Target, a hydrolase from the Terrabacteria group (possibly a single domain): MNCSAVVLDLDGTLLNSEKTVSARSFEAVRDCYMRGMKIIFATARPPRAVKALLPEEFIEWGSFIYYNGAYTQCRHTGIDHHDPIEASLTAEVLRYCLDCEPDLDISLEIMDVWLSHKIYPEETLLKVIDRPQVMPVEELMKREATKILYSGKVNPKPLIEKFGTRLNILVTDNGSLVQISSTAASKENALTRLCERLDIPLEHVAAFGDDYNDIGLFQICGWPVAMGNAVHELKSMSKEITDSNDQDGVALVLERLLLEG

Starting binder, a nanobody: EVQVVESGGGLVQPGGSLRLSCAASGFSLSTRLNVIGWYRQAPGNQHERVAIINNDGRTLYPDSVKGRFTISRDNAKNTGYLQMNSLKSEDTAVYYCAAYGKQGNRRYYWGQGTQVTVSS

Co-folded model of the target and the binder:
Amino acid sequence: MNCSAVVLDLDGTLLNSEKTVSARSFEAVRDCYMRGMKIIFATARPPRAVKALLPEEFIEWGSFIYYNGAYTQCRHTGIDHHDPIEASLTAEVLRYCLDCEPDLDISLEIMDVWLSHKIYPEETLLKVIDRPQVMPVEELMKREATKILYSGKVNPKPLIEKFGTRLNILVTDNGSLVQISSTAASKENALTRLCERLDIPLEHVAAFGDDYNDIGLFQICGWPVAMGNAVHELKSMSKEITDSNDQDGVALVLERLLLEG
Amino acid sequence: EVQVVESGGGLVQPGGSLRLSCAASGFSLSTRLNVIGWYRQAPGNQHERVAIINNDGRTLYPDSVKGRFTISRDNAKNTGYLQMNSLKSEDTAVYYCAAYGKQGNRRYYWGQGTQVTVSS
């Protein structure tokens, strides 16, 4: 296989269950980078979380797809691309949700800034190791959001019925977290844009992932690799299944790619 | 069904040598063994890659074994070998063979492991 780039999901893929990059995985990624392969990270996480979790070398070497494709940043190409939810639509969502449930825990992410109208208990902030900028709801409603989030036991079905054709709505954390983003945002759209600037055909890209938000990457990349811990759907469409994220499954494949020239 | 079987482990004194064998069987005519590799794990440690070799004879070693260990393969027998020389106490581990088929079942097949103990 002629592999010019790798795209790596973080949680459940490059990061083990302790949320670290093992020494073996670090060395494999480094060796691929030093050989001239492009290293692309594609994650649901914001930039600040990625910076806290990845080695500094990866931050320097890599190209980044944040928020499942809503924000793409690459120092090497100069790409700094944002696919926000339009301000009017952000306001419409916030108004709808808060009219239904005035005490709803709803907030925004805007290009690495967490914004909320609520003051959270200190215990909550310590668990997430993060702190929002607090402002009135009226100020939130003026924003183009990278992502809208709400949490709690609120049924997301009416929201999906009203907004599901205009927004991407994902329910995660066993139903306790709803994440809303622009329909233009996807890992595969961001990767396509990035690979055009890098002059890399998608058929020369190996993709690593474990979950449903990686399906689009697997559909467009030349060598989709499912983690041993991946959902069945991802495994069924992959060209290769590797070991789990706790068994250095990414490194196992990268080490083989280094032999293949 | 693809099977991978290690042999050649045992007890050896520091400075000694061992030769491990990795026999892969059960491949169909349409399946080619692409990569054979050796990995090791000591108690309390993560898996460490020791040596890998592809069907063209290209190899990869970590610094910890480079110059002391040599991986080779016999494609006619679908067998890989690890020659371990100048063994040290820190080489004590269970050694696992893995084989990767490039066609057919594109996954790694692991052996059960063979113990290597380097002790005075």

The site centers on the target helix bearing Leu252, Glu255, Arg256, Leu258 and Leu259, flanked by Arg24 on another helix and a loop that includes Glu240, Asp243 and Gln247. Numbering is sequential along each chain, not by an antibody scheme, and all mutations are in the binder. Structures and binding effects alike are computed, and none has been tested experimentally.

Q: What does Val35Gln/Arg58Met do to the starting design?

A: It is predicted to be neutral, so the starting design remains the current lead. In CDR1, Gln35 rests against target Arg256 as valine does. In CDR2, Met58 gives up arginine's hydrogen bond to the backbone of target Leu259 and only grazes that residue, suggesting that the bond is dispensable.

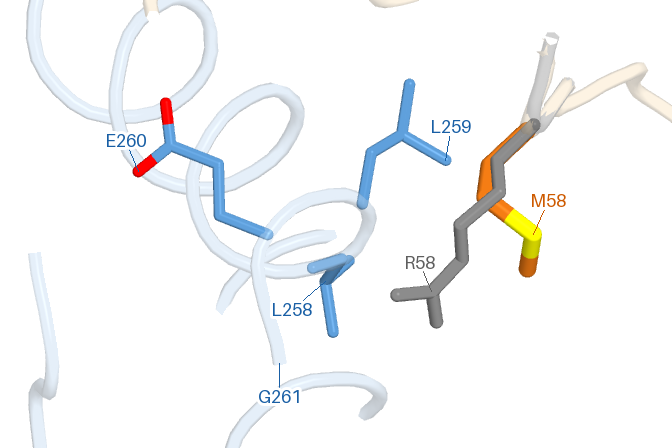
Arg58Met near target Leu258, Leu259 and Glu260, with the old side chain gray, the new one orange and target residues blue. The close-ups each come from a single predicted structure, whose polar contacts are dashed; the text counts only contacts that most of the models share.

Q: How does Gly101Pro, in CDR3, affect binding?

A: Predicted affinity rises, and this mutant becomes the current lead. Neither residue keeps a lasting contact with the target, so contacts do not explain the gain. Proline restricts the backbone and may steady the loop.

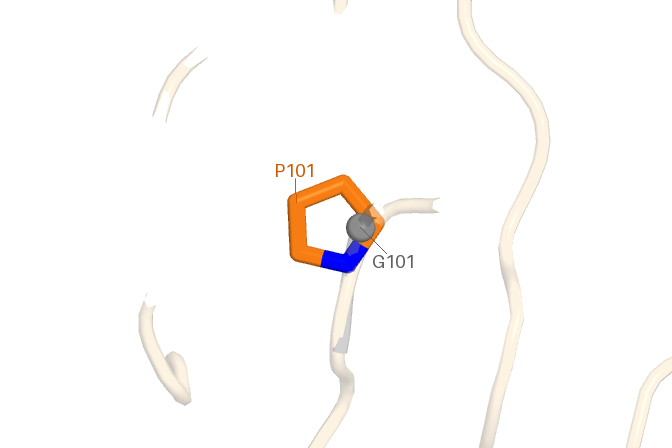
Gly101Pro, with no target residue near enough to draw.

Q: What follows from Leu60Gln/Arg107Ile?

A: The mutant is predicted to bind much more weakly and is dropped. In the current lead, Leu60 of CDR2 lies against target Glu255, and Arg107 of CDR3 brushes target Ile241. The mutant cannot be placed reliably on the target. Losing a nonpolar contact at position 60 may matter, but either mutation could be responsible.

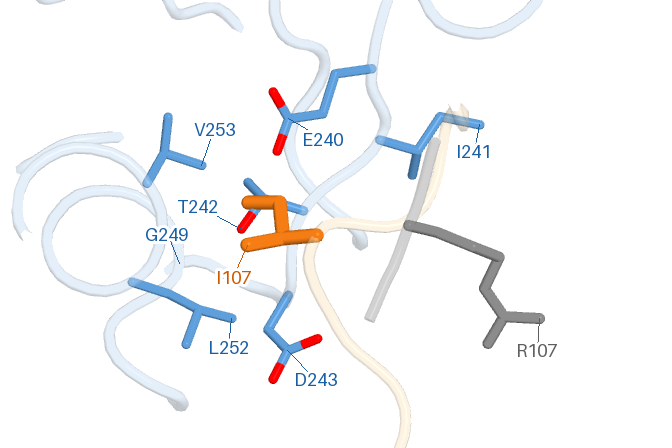
Arg107Ile, overlaid on the earlier pose, near target Ile241, Thr242 and Asp243.

Q: How does Ile52Leu/Tyr100Phe fare?

A: Predicted affinity falls sharply, and the current lead stays. Its Ile52, in CDR2, sits against target Glu255 and Leu259, while Tyr100, in CDR3, contacts target Arg256 and hydrogen-bonds to Glu240. The mutant has no dependable binding geometry. Leucine branches differently and phenylalanine lacks the hydroxyl, so either shape or hydrogen bonding could be at fault.

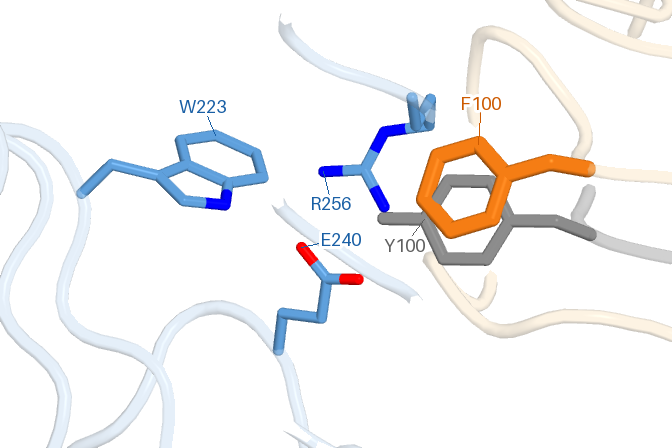
Tyr100Phe beside target Trp223, Glu240 and Arg256.

Q: What is the effect of Asn54Trp/Tyr100Ile?

A: The pair is predicted to be strongly deleterious and is discarded. Asn54, in CDR2, touches target Leu259 and hydrogen-bonds to its backbone, while Tyr100 reaches target Glu240 and Arg256. No trustworthy complex emerges for the mutant. Tryptophan may crowd the end of the helix, and isoleucine offers neither tyrosine's ring nor its hydroxyl.

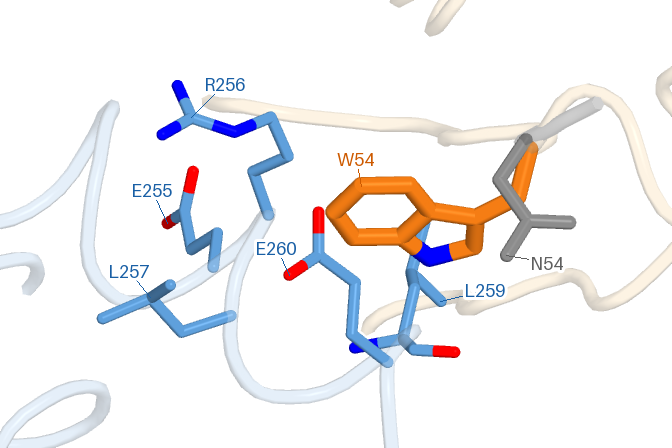
Asn54Trp, overlaid on the earlier pose, near target Arg256, Leu259 and Glu260.

Q: What happens with Arg58Lys/Tyr108Gln?

A: This mutant is predicted to bind more tightly and becomes the current lead. Lys58 still touches target Leu259, without arginine's hydrogen bond. In CDR3, Tyr108's hydrogen bonds to target Arg256 and the Leu252 backbone disappear. Gln108 instead bonds to target Arg24 and the Gln247 backbone, uses its own backbone to bond to Asp243, and still lies against Leu252.

The binder also shifts. Its framework Tyr39 gains hydrogen bonds to target Arg24 and Glu255 but leaves Leu252, and its Val35 reaches target Leu259. Binder Leu60 and Tyr100 lose their packing against target Glu255 and Glu240, respectively. The new polar network plausibly explains the gain, although neither mutation is tested alone.

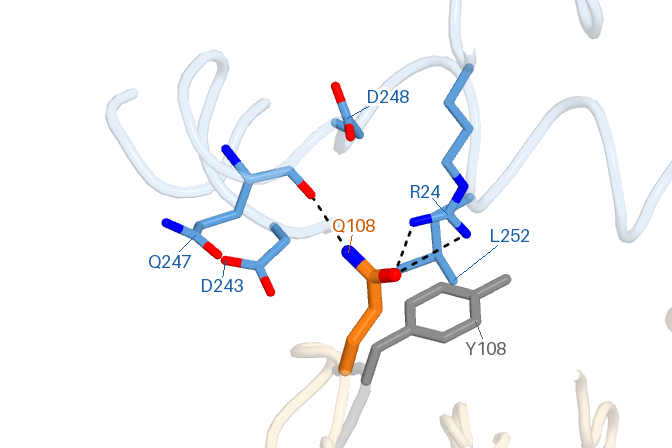
Tyr108Gln, with the old binder overlaid on the new pose, near target Arg24, Asp243, Gln247 and Leu252.

Q: How does Leu60Phe/Tyr100Phe compare with the current lead?

A: It is predicted to weaken binding greatly and is not kept. Leu60 now rests on target Leu258, and Tyr100 on target Leu252. The mutant's placement is too uncertain to assign contacts. Both replacements are nonpolar, so bulk at position 60 or the missing hydroxyl at 100 may be the problem.

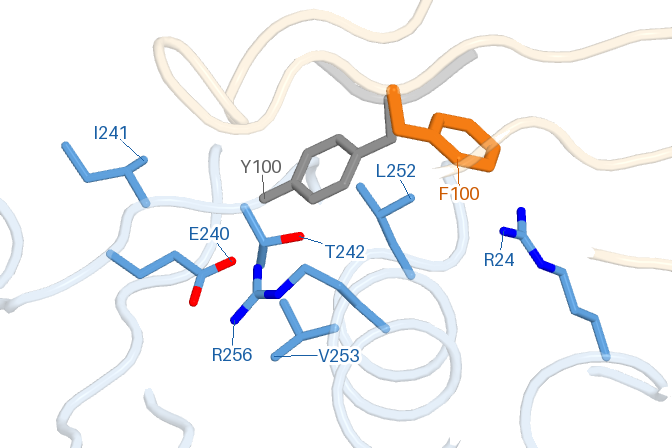
Tyr100Phe, overlaid on the earlier pose, near target Glu240, Leu252 and Arg256.

Q: What does Val35Ile/Leu60Asp do?

A: Predicted affinity falls steeply, leaving the current lead in place. Val35 contacts target Arg256 and Leu259, and Leu60 meets target Leu258, but the mutant finds no convincing fit. Aspartate would put a negative charge beside a leucine and near target Glu255, a plausible penalty that this pair does not isolate.

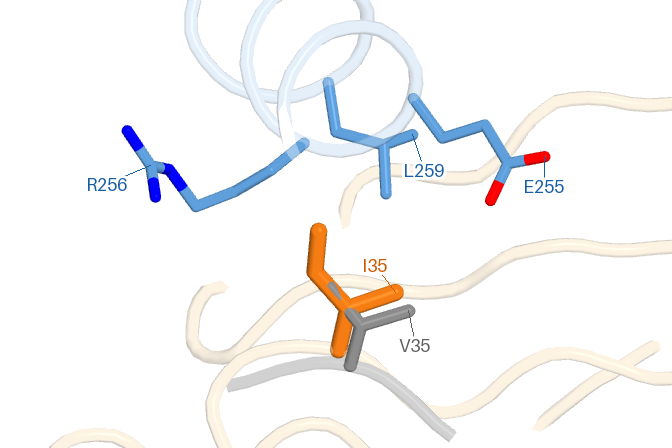
Val35Ile beside target Glu255, Arg256 and Leu259.

Q: What about Ile52Lys on its own?

A: It is predicted to be highly deleterious, so Ile52 stays. Isoleucine lies across target Glu255 and Leu259, whereas the lysine mutant cannot be positioned with confidence. Although lysine could in principle pair with the glutamate, the result suggests that this spot needs compact nonpolar packing against the helix.

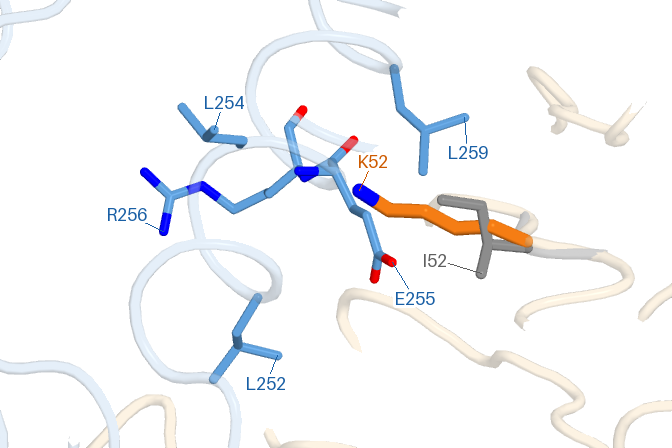
Ile52Lys, overlaid on the earlier pose, near target Glu255, Arg256 and Leu259.

Q: How does binding respond to Val35Ala/Gln108Tyr?

A: The mutant is predicted to bind far more weakly and is set aside. The smaller Ala35 keeps target Arg256 but loses Leu259. Tyr108 bonds again to target Arg256 and the Leu252 backbone, giving up glutamine's links to Arg24, Asp243 and Gln247.

As the binder shifts, its Tyr39 trades hydrogen bonds with target Arg24 and Glu255 for contact with Leu252. Binder Tyr100 regains packing with target Glu240, and binder Arg106 forms a backbone bond with target Ile241. The result supports the value of the lost polar network, though alanine may share the blame.

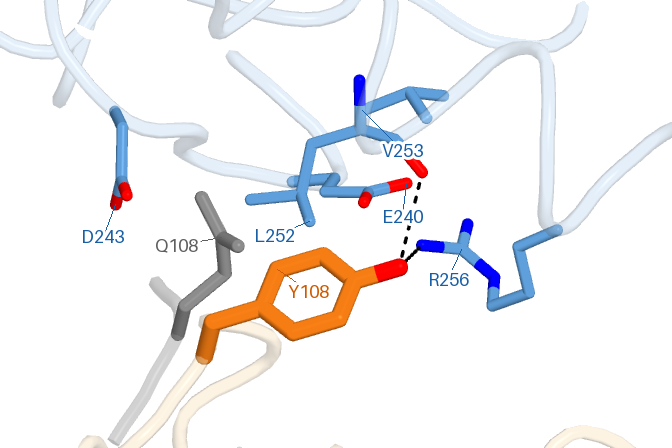
Gln108Tyr, with the old binder overlaid on the new pose, near target Asp243, Leu252 and Arg256.

Q: What comes of Leu33Gly/Asn55Ser?

A: The pair is predicted to be beneficial, and both mutations join the current lead. In CDR1, Leu33 has no persistent target contact, and Gly33 only skims target Arg256. Position 55, in CDR2, has none before or after, and binder Asn54 loses its hydrogen bond to target Leu259. These contacts do not account for the improvement.

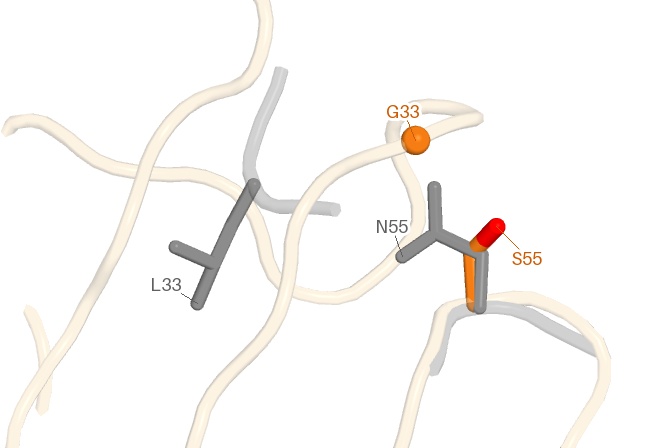
Leu33Gly/Asn55Ser, with the old binder overlaid on the new pose and no target residue near enough to draw.

Q: How does Asn54Ile/Arg107Tyr fare?

A: It is predicted to weaken binding severely and is dropped. In the current lead, Asn54 sits against target Leu259 and Arg107 lightly touches target Asp243. The mutant yields no reliable arrangement. Both replacements are more hydrophobic, so a small polar residue at 54 or a positive charge at 107 may matter.

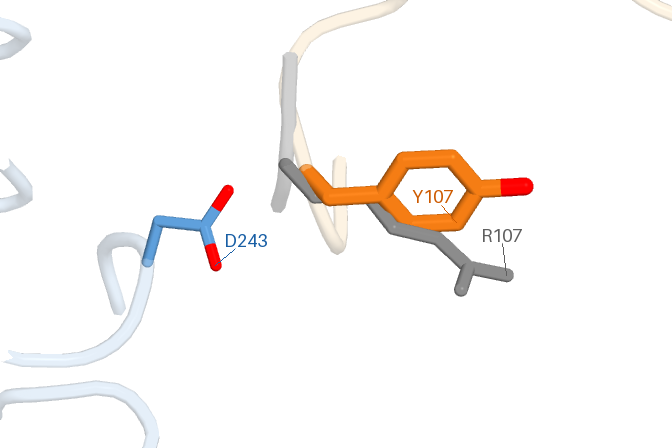
Arg107Tyr, overlaid on the earlier pose, near target Asp243.

Q: What is the effect of Asn34Thr/Val35Ile, both in CDR1?

A: Predicted affinity is about unchanged, and the current lead stays. Neither residue at 34 engages the target steadily, while Ile35 adds target Arg256 to valine's contact with Leu259. Binder Gln103 also reaches Arg256, but binder Gln108 loses its bond to target Gln247. Isoleucine's tolerance here points toward Leu60Asp as the likelier problem in Val35Ile/Leu60Asp.

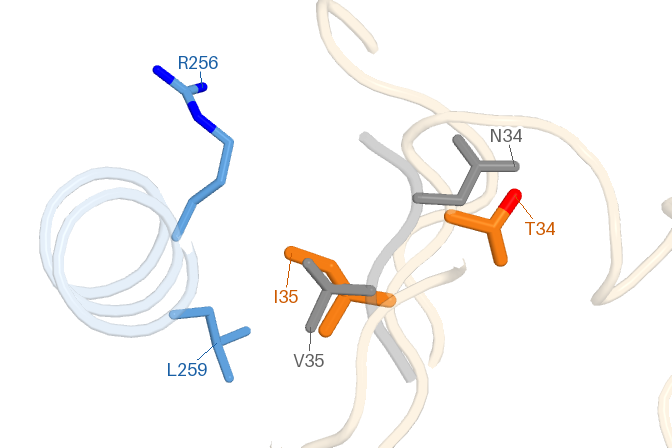
Asn34Thr/Val35Ile beside target Arg256 and Leu259.

Q: What happens with Asn105Leu/Gln108Asn, both in CDR3?

A: The mutant is predicted to bind much more weakly and is discarded. Position 105 makes no stable target contact either way, and Asn108 retains glutamine's contacts with target Arg24, Asp243, Gln247 and Leu252. The contacts therefore leave the loss unexplained. A shorter amide might bond with poorer geometry, or leucine might disturb the loop.

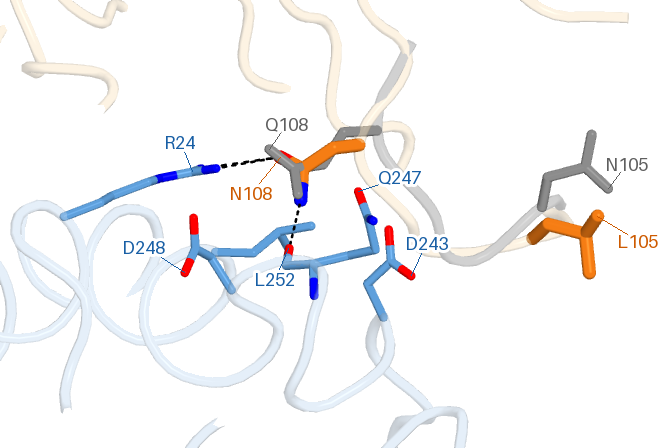
Asn105Leu/Gln108Asn with target Arg24, Asp243, Gln247 and Leu252.

Q: What does Lys58Arg/Arg106Tyr do?

A: It is predicted to be neutral and is not carried forward. Lys58 only grazes target Leu259 and Glu260, whereas Arg58 lies against the former and hydrogen-bonds to the latter's backbone. In CDR3, Tyr106 meets target Arg256, replacing arginine's contact with Ile241 and backbone bond with Asp243. Framework Gln46 also picks up target Ser22. Gains and losses may cancel.

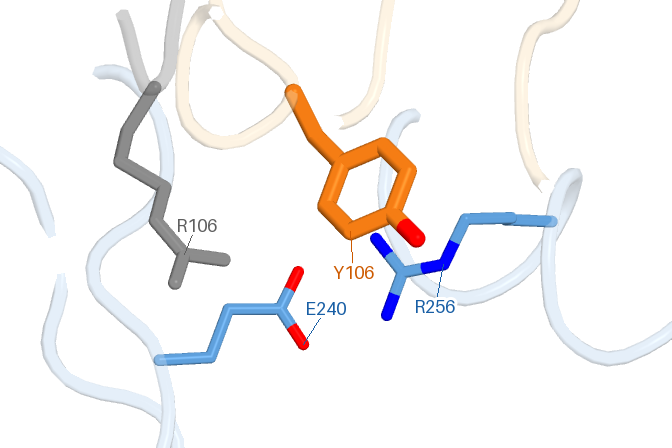
Arg106Tyr, with the old binder overlaid on the new pose, near target Glu240 and Arg256.

The best design overall carries Leu33Gly/Asn55Ser/Arg58Lys/Gly101Pro/Tyr108Gln. It is predicted to bind far more tightly than the start, with a confidently modeled interface.

Final sequence: EVQVVESGGGLVQPGGSLRLSCAASGFSLSTRGNVIGWYRQAPGNQHERVAIINSDGKTLYPDSVKGRFTISRDNAKNTGYLQMNSLKSEDTAVYYCAAYPKQGNRRQYWGQGTQVTVSS

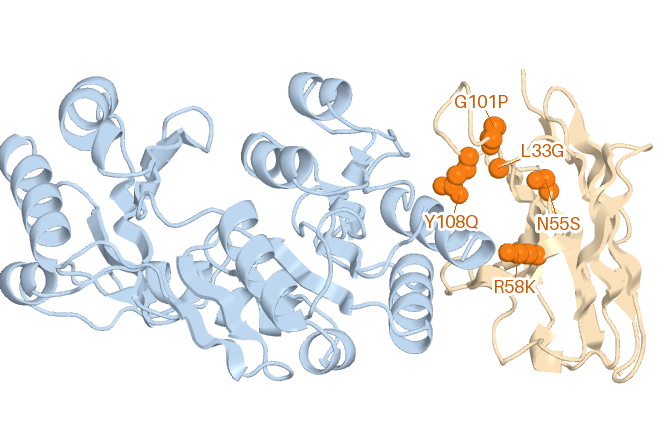
The final complex, with the target pale blue, the binder pale orange and side chains that differ from the start as orange spheres.

For this target, the predictions favor nonpolar packing along the helix beside a polar network. Binder Val35, Ile52 and Asn54 cover target Leu259, and binder Leu60 meets target Leu258. Glutamine is favored at binder position 108, linking target Arg24, Asp243 and Gln247, while binder Tyr100 combines packing against target Leu252 with a hydrogen bond to Glu240. The framework, never mutated here, also takes part: Tyr39 hydrogen-bonds to target Arg24 and Glu255, and Arg49 forms salt bridges with target Asp31 and Glu255.

In the binder's loops, the predictions also favor Pro101 and the Gly33/Ser55 pair despite little direct contact, and allow some variety at 35, 58 and 106. They disfavor lysine at 52. Replacing Asn54, Leu60, Tyr100 or Arg107, or exchanging Gln108 for tyrosine or asparagine, also looks best avoided, although that evidence comes entirely from paired mutations.